Student: What is the starting design, and how does it sit on its target?

The target is a bacterial YlxP-like protein: MIVGIANIKLKFFTPHSLKEKRQIVKSLISKIMQHNVSVAEVGENDKWQLCELGIAAVGSDKKIVDSTFNSILKQIEQDGRAEIIDINIEIL

The binder is an antibody Fv, with heavy (HC) and light (LC) variable domains: VH: QVQLVQSGAEVKKPGASVKVSCKASGYLFGWFLIHWVRQAPGQGLEWMGWIDARNGDTNYTQMFQGRVTMTRDTSISTAYMEVSRLRSDDTAVYYCARGQRVRPRSNRMDVWGKGTTVTVSS VL: QSALTQPPSASGSPGQSVTISCTGTSSNIGYGDSVSWYQQHPGKAPKLMIYEVSKRPSGVPDRFSGSKSGNTASLTVSGLQAEDEADYYCSSLDRSDRAVFGGGTKLTVL

The predicted pose of the binder on its target:
Amino acid sequence: MIVGIANIKLKFFTPHSLKEKRQIVKSLISKIMQHNVSVAEVGENDKWQLCELGIAAVGSDKKIVDSTFNSILKQIEQDGRAEIIDINIEIL
Amino acid sequence: QVQLVQSGAEVKKPGASVKVSCKASGYLFGWFLIHWVRQAPGQGLEWMGWIDARNGDTNYTQMFQGRVTMTRDTSISTAYMEVSRLRSDDTAVYYCARGQRVRPRSNRMDVWGKGTTVTVSS
Amino acid sequence: QSALTQPPSASGSPGQSVTISCTGTSSNIGYGDSVSWYQQHPGKAPKLMIYEVSKRPSGVPDRFSGSKSGNTASLTVSGLQAEDEADYYCSSLDRSDRAVFGGGTKLTVL
Repeated sequence: MIVGIANIKLKFFTPHSLKEKRQIVKSLISKIMQHNVSVAEVGENDKWQLCELGIAAVGSDKKIVDSTFNSILKQIEQDGRAEIIDINIEIL
Repeated sequence: QVQLVQSGAEVKKPGASVKVSCKASGYLFGWFLIHWVRQAPGQGLEWMGWIDARNGDTNYTQMFQGRVTMTRDTSISTAYMEVSRLRSDDTAVYYCARGQRVRPRSNRMDVWGKGTTVTVSS
Repeated sequence: QSALTQPPSASGSPGQSVTISCTGTSSNIGYGDSVSWYQQHPGKAPKLMIYEVSKRPSGVPDRFSGSKSGNTASLTVSGLQAEDEADYYCSSLDRSDRAVFGGGTKLTVL
């Protein structure tokens, strides 16, 4: 059993309030959950331009966990509402 | 474990080339930079450049342009640094270090290899 | 000649605080917030202690702190311990996104 963790920091261009940012974050979390992972906002909750996501994935080997995180990062890029400004990923 | 494992020590003559490898494990190689930093005996750290592991873009310190080539092979998560036309003052420990890719202005070298000793002697 | 100037040495007694300076120009330290600090024990690879002026990576004790004012960055080591004896290097990006290092400071714990 392989466990991976990721901390991803995001910057937003478009929201003009915390409410608008939270709507984007909720949407991203919903999309990320479809990869069969645990995901939550874990930092920058009070800032409308910033978000930190925490993600945990479980797989049978490192390649599966790596593929899962790569797909999530690509999905965030393709979504286009946020810029990825920091990535911290560790395979346990 | 996030790791950078470097190739072994090298002894070269002046005029030769050396190519040092840096194999990454425990993280997504293509989402980060690899920096190369050297340290001559008894001296400080000297930044040589970085390579973007995803697209192969490089940025070299001005002193090394024309003599250094940085490459990578994403299929084996490995970065390479080659110095040509070696001189005795290229004798140093050569380190690779991971940096953040998504902002080219990253100066956070958070994981380091153990270094590769390159000795250039006649 | 390094673009960033550090004192060649610094010292303090156990429990005291020591501050190491790193002076650059408006083209590197004074441009943006890219200052990082590295600790190096003899024979070992450098270890990141501070990044983005004042941020501390996980696992680095909170007695290490960083700041900057104008073109000068500072690393403060409080509650000095024997294991803090090492070489310390500052680093910054320049306007071309190239990193530069300071010349290093040998910290001695008396």

Tutor: The structures and binding changes we discuss all come from a model's predictions, not from measurement. Numbering runs sequentially along each chain, with no antibody scheme.

The heavy chain covers a target helix and the neighboring strand. In CDR-H1, HC Leu28, Trp31 and Phe32 lie against a largely hydrophobic surface that includes target Phe69, Leu73, Ile87 and Ile89. CDR-H3 follows the strand, where HC Gln100 and Arg108 make polar contacts with target Asp86.

Student: The first round is HC W31R. What happens?

Tutor: It is predicted to bind far worse. HC Trp31 hydrogen-bonds to target Asn70 and rests against Leu73, Glu77 and Ile87. With arginine, the model cannot place the antibody reliably. Arginine can donate hydrogen bonds too, so the broad indole face is probably what is missed.

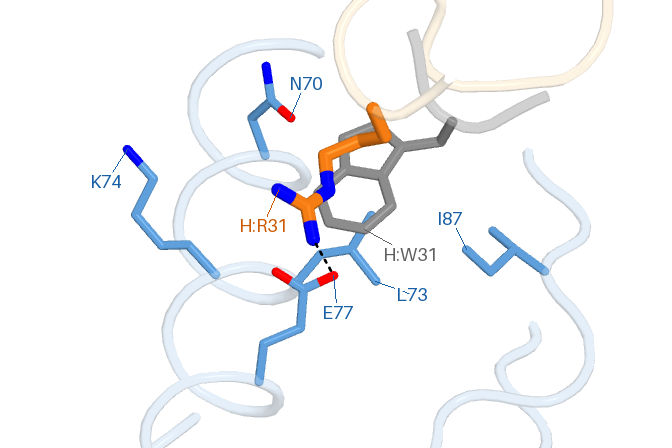
HC W31R near target Asn70, Leu73, Glu77 and Ile87, with the old side chain gray, the new one orange and target residues blue. In every panel, a dashed line is a polar contact in that particular model; only those that persist from model to model count as bonds in the text.

Student: And HC F32W, next door?

Tutor: The calculation strongly disfavors it. HC Phe32 touches target Ile87, and the tryptophan variant has no dependable binding position. The larger ring may not fit, though both residues are aromatic.

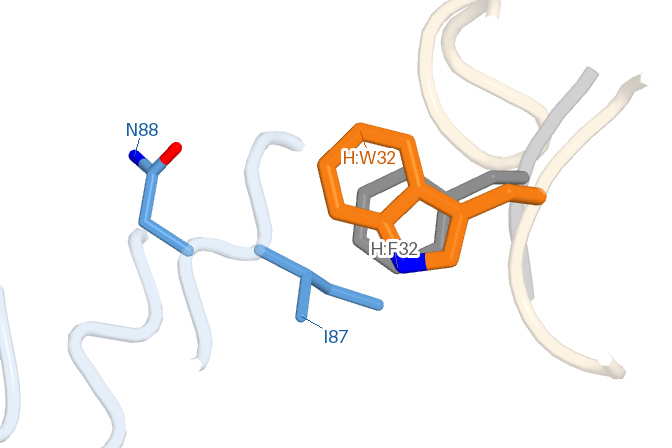
HC F32W beside target Ile87 and Asn88.

Student: What about HC L28F?

Tutor: That underperforms badly in silico. HC Leu28 nestles among target Asp66, Phe69, Asn70 and Ile89, where helix meets strand. Phenylalanine leaves the complex uncertain, suggesting that a flat, rigid ring cannot replace a branched aliphatic chain here.

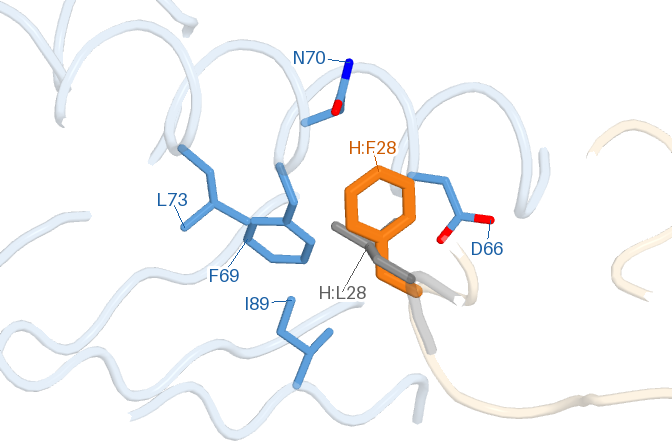
HC L28F among target Asp66, Phe69, Asn70 and Ile89.

Student: How does HC L28Y fare?

Tutor: It is predicted to be highly deleterious, again without a trustworthy pose. Tyrosine presumably shares phenylalanine's shape problem, and brings a hydroxyl toward nonpolar target Phe69 and Ile89.

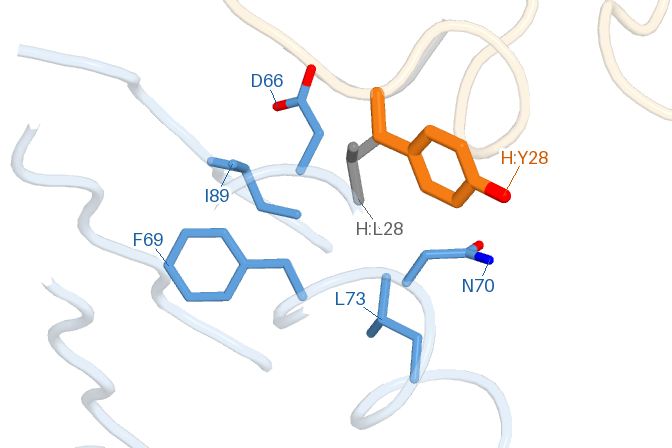
HC L28Y laid onto the earlier design's pose, near target Phe69, Asn70 and Ile89.

Student: In CDR-H2, what does HC R54Y do?

Tutor: It is expected to hurt a great deal. HC Arg54 only grazes target Lys74 and Glu77, yet tyrosine leaves the docking unresolved. Losing a positive charge near Glu77 could matter, but such light contact hardly explains the size of the drop.

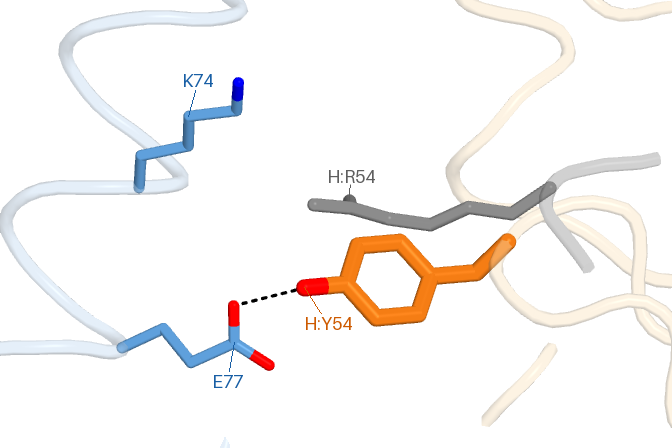
HC R54Y near target Lys74 and Glu77.

Student: Next comes HC Y27R, in CDR-H1.

Tutor: This outperforms the parent by a wide margin in silico and becomes the new parent. HC Tyr27 has no consistent contact with the target. Arg27 hydrogen-bonds to target Ser67, leans on Asn70, and bonds through its backbone to Asp66. Elsewhere, LC Ser58 gains a hydrogen bond to target Glu90. The loop seems to settle better against the helix, though this swap alone cannot separate gaining arginine from losing tyrosine.

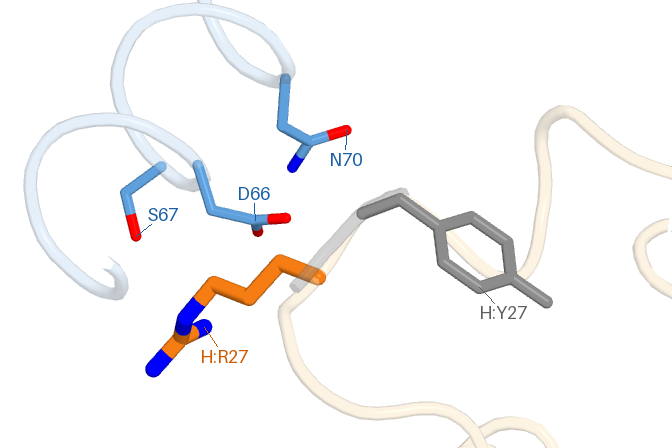
HC Y27R with target Asp66, Ser67 and Asn70, the old binder laid onto the new pose.

Student: And HC L28Y on this new parent?

Tutor: Predicted binding is again far worse. Leucine's contacts with target Asp66, Phe69, Asn70 and Ile89 give way to an uncertain complex. Changing the neighbor apparently makes no room for the ring.

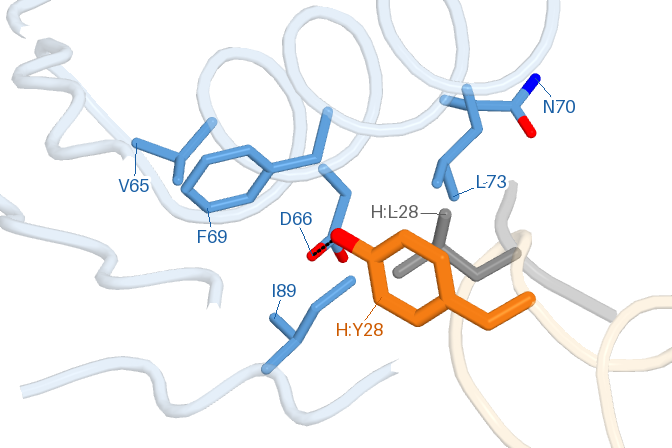
HC L28Y among target Asp66, Phe69, Asn70 and Ile89.

Student: Over in CDR-H3, what about HC Q100N?

Tutor: It is predicted to be beneficial and is carried forward. In the current parent, HC Gln100 hydrogen-bonds only to the backbone of target Ile87. Asparagine keeps that bond and also engages Asp86. HC Arg98 gains a bond to the target's Ile89 backbone, and the HC Leu28 backbone gains one to Asp66. The same amide on a shorter stalk may let the antibody sit more snugly.

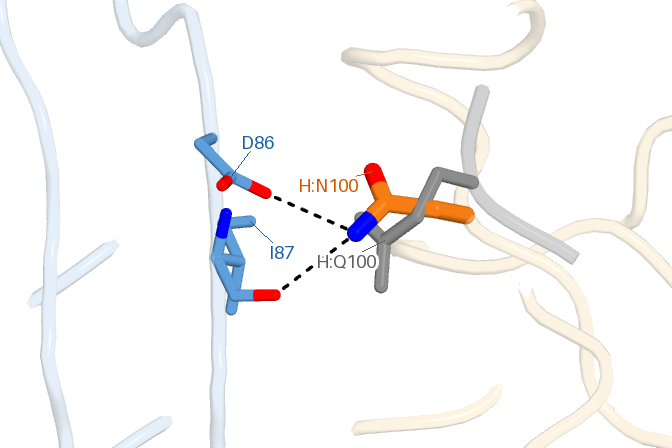
HC Q100N beside target Asp86 and Ile87.

Student: What comes of HC G26R?

Tutor: It is heavily disfavored by the calculation. HC Gly26 only brushes target Asp66, and arginine finds no lasting partner. Meanwhile, HC Arg27 and Leu28 lose their backbone hydrogen bonds to Asp66. Glycine allows backbone angles that other residues resist, and the loop may need them to present those bonds.

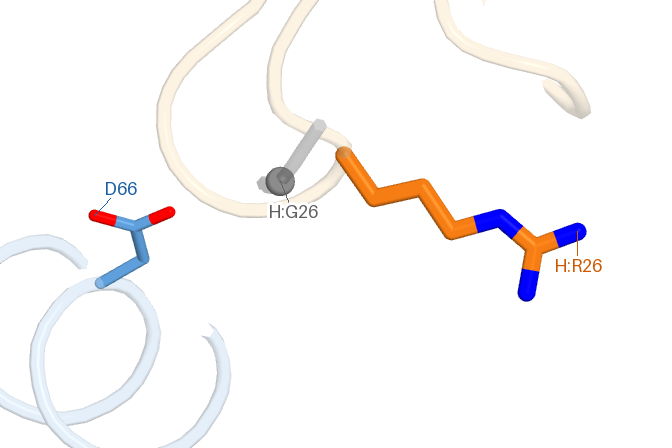
HC G26R near target Asp66.

Student: And HC V102L?

Tutor: The variant is predicted to bind worse. HC Val102 lies along target Ile85, Asp86 and Ile87, and leucine also reaches Ile84. But the surroundings rearrange. HC Arg108 trades its salt bridge with target Asp86 for a hydrogen bond to Asn88, while HC Arg103 pairs with Asp86 instead. The LC Ser58 backbone bonds to target Glu90, and LC Lys55 moves clear of the like-charged target Lys9. Several of these look helpful, so the cause is unclear, although displacing Arg108 may contribute.

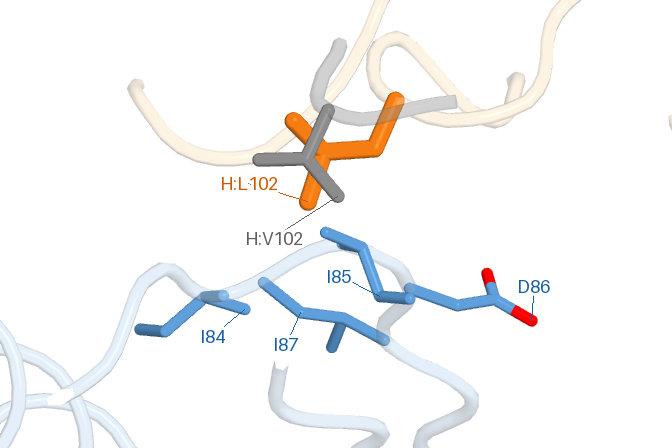
HC V102L along target Ile84, Ile85, Asp86 and Ile87.

Student: On the light chain, how does LC S58H do?

Tutor: It is predicted to be neutral, so the parent stays. LC Ser58, in CDR-L2, by now makes only glancing contact with target Glu90. Histidine hydrogen-bonds to Glu90 and touches Ile5, while HC Gln1 meets target Lys62. Added contacts need not bring a predicted gain, perhaps because exposed polar groups already bond well with water.

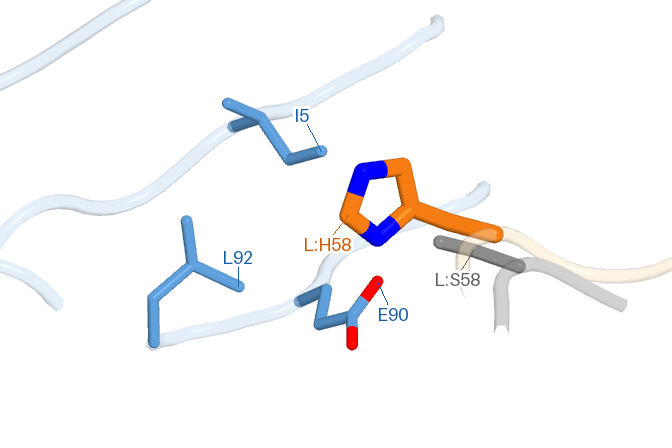
LC S58H near target Ile5, Glu90 and Leu92.

Student: What does HC R108L change?

Tutor: It is expected to hurt considerably. HC Arg108 forms a salt bridge with target Asp86, whereas the shorter, uncharged leucine makes no sustained target contact. That points to the charge pair as an important support for CDR-H3.

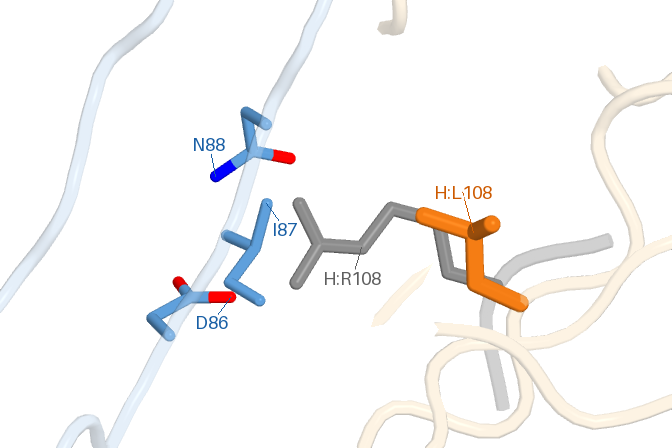
HC R108L near target Asp86, Ile87 and Asn88.

Student: And HC R27S?

Tutor: Predicted binding is about the same, and the parent keeps arginine. Serine preserves the backbone bond to target Asp66 and the contact with Asn70, and adds hydrogen bonds to both. HC Arg108 also picks up a bond to target Asn88. So position 27 seems to need neither arginine's length nor its charge.

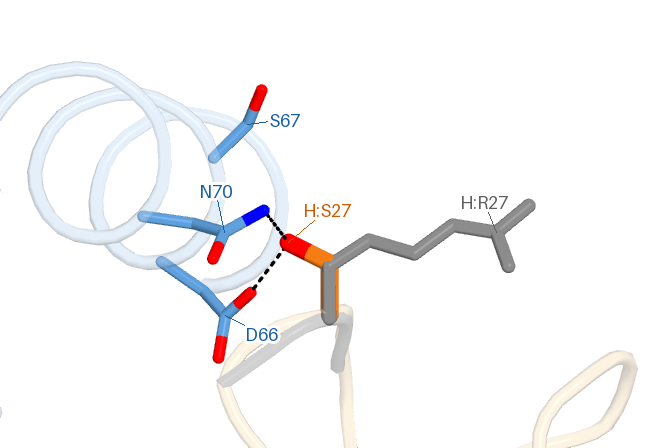
HC R27S beside target Asp66, Ser67 and Asn70.

Student: What is the result for HC L28R?

Tutor: It underperforms the parent severely in silico. Leucine supplies a backbone bond to target Asp66 and nonpolar contact with Phe69 and Ile89; arginine yields no reliable arrangement. Even with Asp66 nearby, burying a charge in this spot is probably costly.

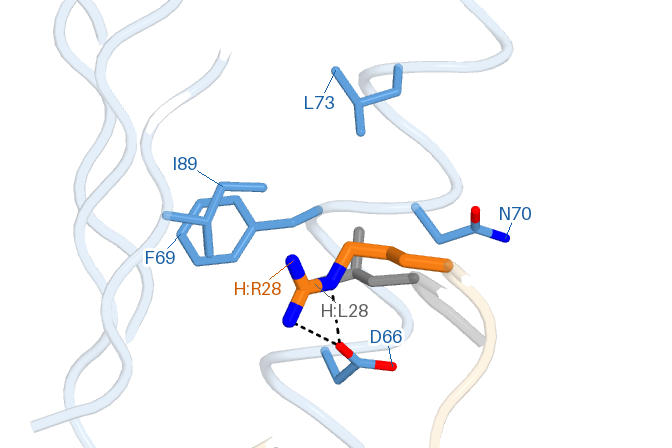
HC L28R among target Asp66, Phe69, Asn70 and Ile89.

Student: How about HC R27E?

Tutor: The calculation neither favors nor disfavors it appreciably, so arginine stays. Glutamate retains the backbone bond to target Asp66 and hydrogen-bonds to Ser67 and Asn70. Arginine, serine and glutamate differ in charge, but all make that backbone bond and touch Asn70. The earlier gain may therefore come from replacing a tyrosine that hindered this placement.

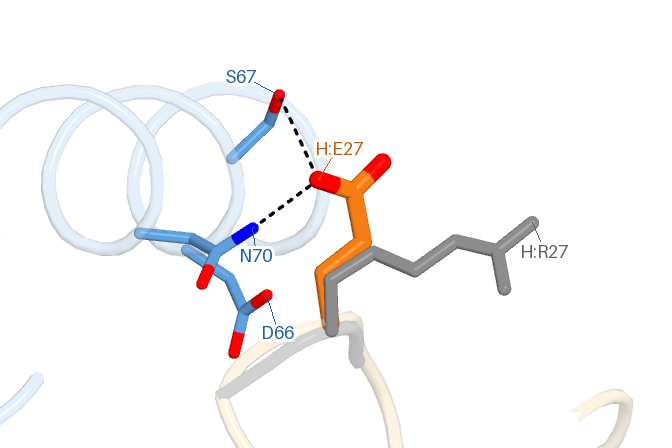
HC R27E beside target Asp66, Ser67 and Asn70.

Student: And LC S58R?

Tutor: It is predicted to bind better and becomes the parent. Where serine scarcely reaches target Glu90, arginine forms a salt bridge with it and lies against Ile5. Histidine touches the same residues without a predicted benefit, so the full positive charge, helped by a longer reach, is the likely difference.

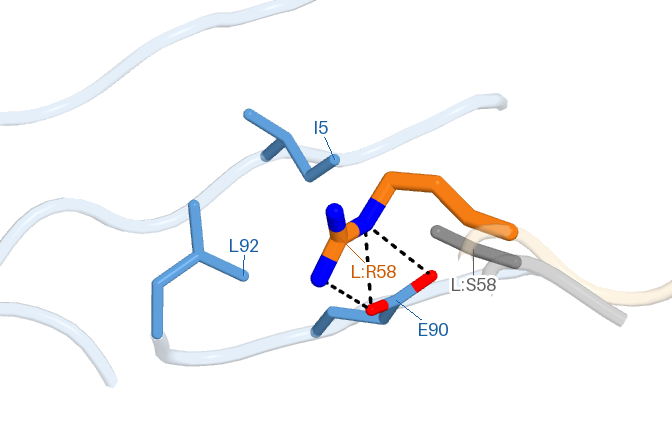
LC S58R near target Ile5, Glu90 and Leu92.

Student: What happens with HC L28K?

Tutor: It is predicted to be strongly deleterious, and the model settles on no convincing complex. Lysine's methylene chain apparently cannot stand in for leucine against target Phe69 and Ile89. With rings and positive charges both disfavored, this site seems to select for shape as well as hydrophobicity.

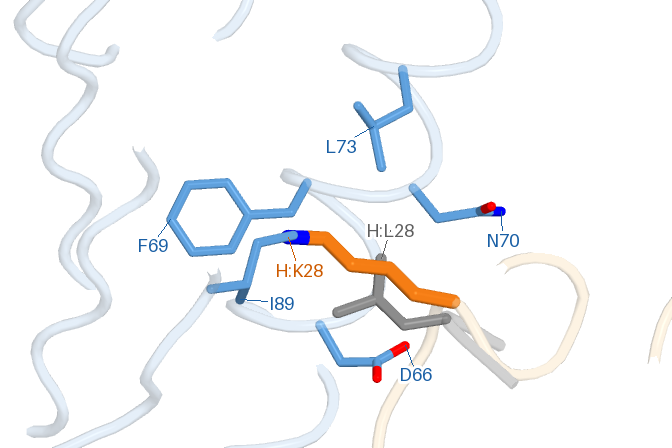
HC L28K laid onto the earlier design's pose, near target Asp66, Phe69 and Ile89.

Student: And HC R103W?

Tutor: Predicted binding falls sharply. HC Arg103 rests against target Asp86, and so does tryptophan, so the contacts do not account for it. Losing a positive charge near that acid, or altering the shape of CDR-H3, are possibilities.

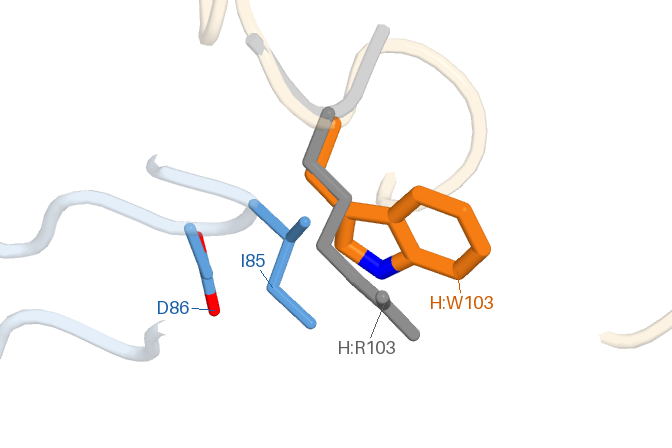
HC R103W beside target Ile85 and Asp86.

Student: Which design comes out best overall?

Tutor: The one with HC Y27R/Q100N and LC S58R. It is predicted to bind far better than the start, with a confidently modelled interface.

Its sequence is: VH: QVQLVQSGAEVKKPGASVKVSCKASGRLFGWFLIHWVRQAPGQGLEWMGWIDARNGDTNYTQMFQGRVTMTRDTSISTAYMEVSRLRSDDTAVYYCARGNRVRPRSNRMDVWGKGTTVTVSS VL: QSALTQPPSASGSPGQSVTISCTGTSSNIGYGDSVSWYQQHPGKAPKLMIYEVSKRPRGVPDRFSGSKSGNTASLTVSGLQAEDEADYYCSSLDRSDRAVFGGGTKLTVL

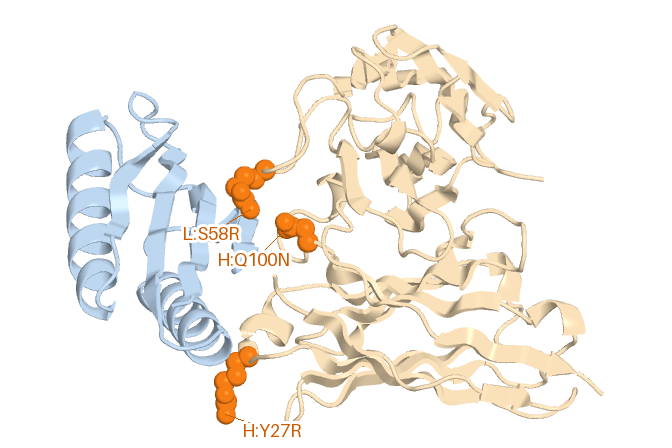
The final complex, with the target pale blue, the binder pale orange and side chains that differ from the start as orange spheres.

Student: So what does this target want from a binder?

Tutor: The predictions favor a closely fitted hydrophobic center: leucine at HC 28 against target Phe69 and Ile89, tryptophan at HC 31 over Leu73 and Ile87, and phenylalanine beside it at HC 32. Along the helix, they favor glycine at HC 26 and backbone bonds from HC 27 and 28 to target Asp66, with arginine, serine or glutamate serving similarly at 27.

Along the strand, they prefer a short amide at HC 100, bonding to target Asp86 and the Ile87 backbone, and valine at HC 102. Around the edge, arginines pair with target acids in the best design: HC 108 with Asp86, LC 58 with Glu90, and HC 54 with Glu77.

The calculations argue against rings or positive charges at HC 28, tyrosine at HC 27, extra bulk at HC 26, 32 or 102, and giving up the tryptophan at HC 31. They also disfavor trading the arginines at HC 54, 103 or 108 for aromatic or aliphatic residues, even where the visible contact is light.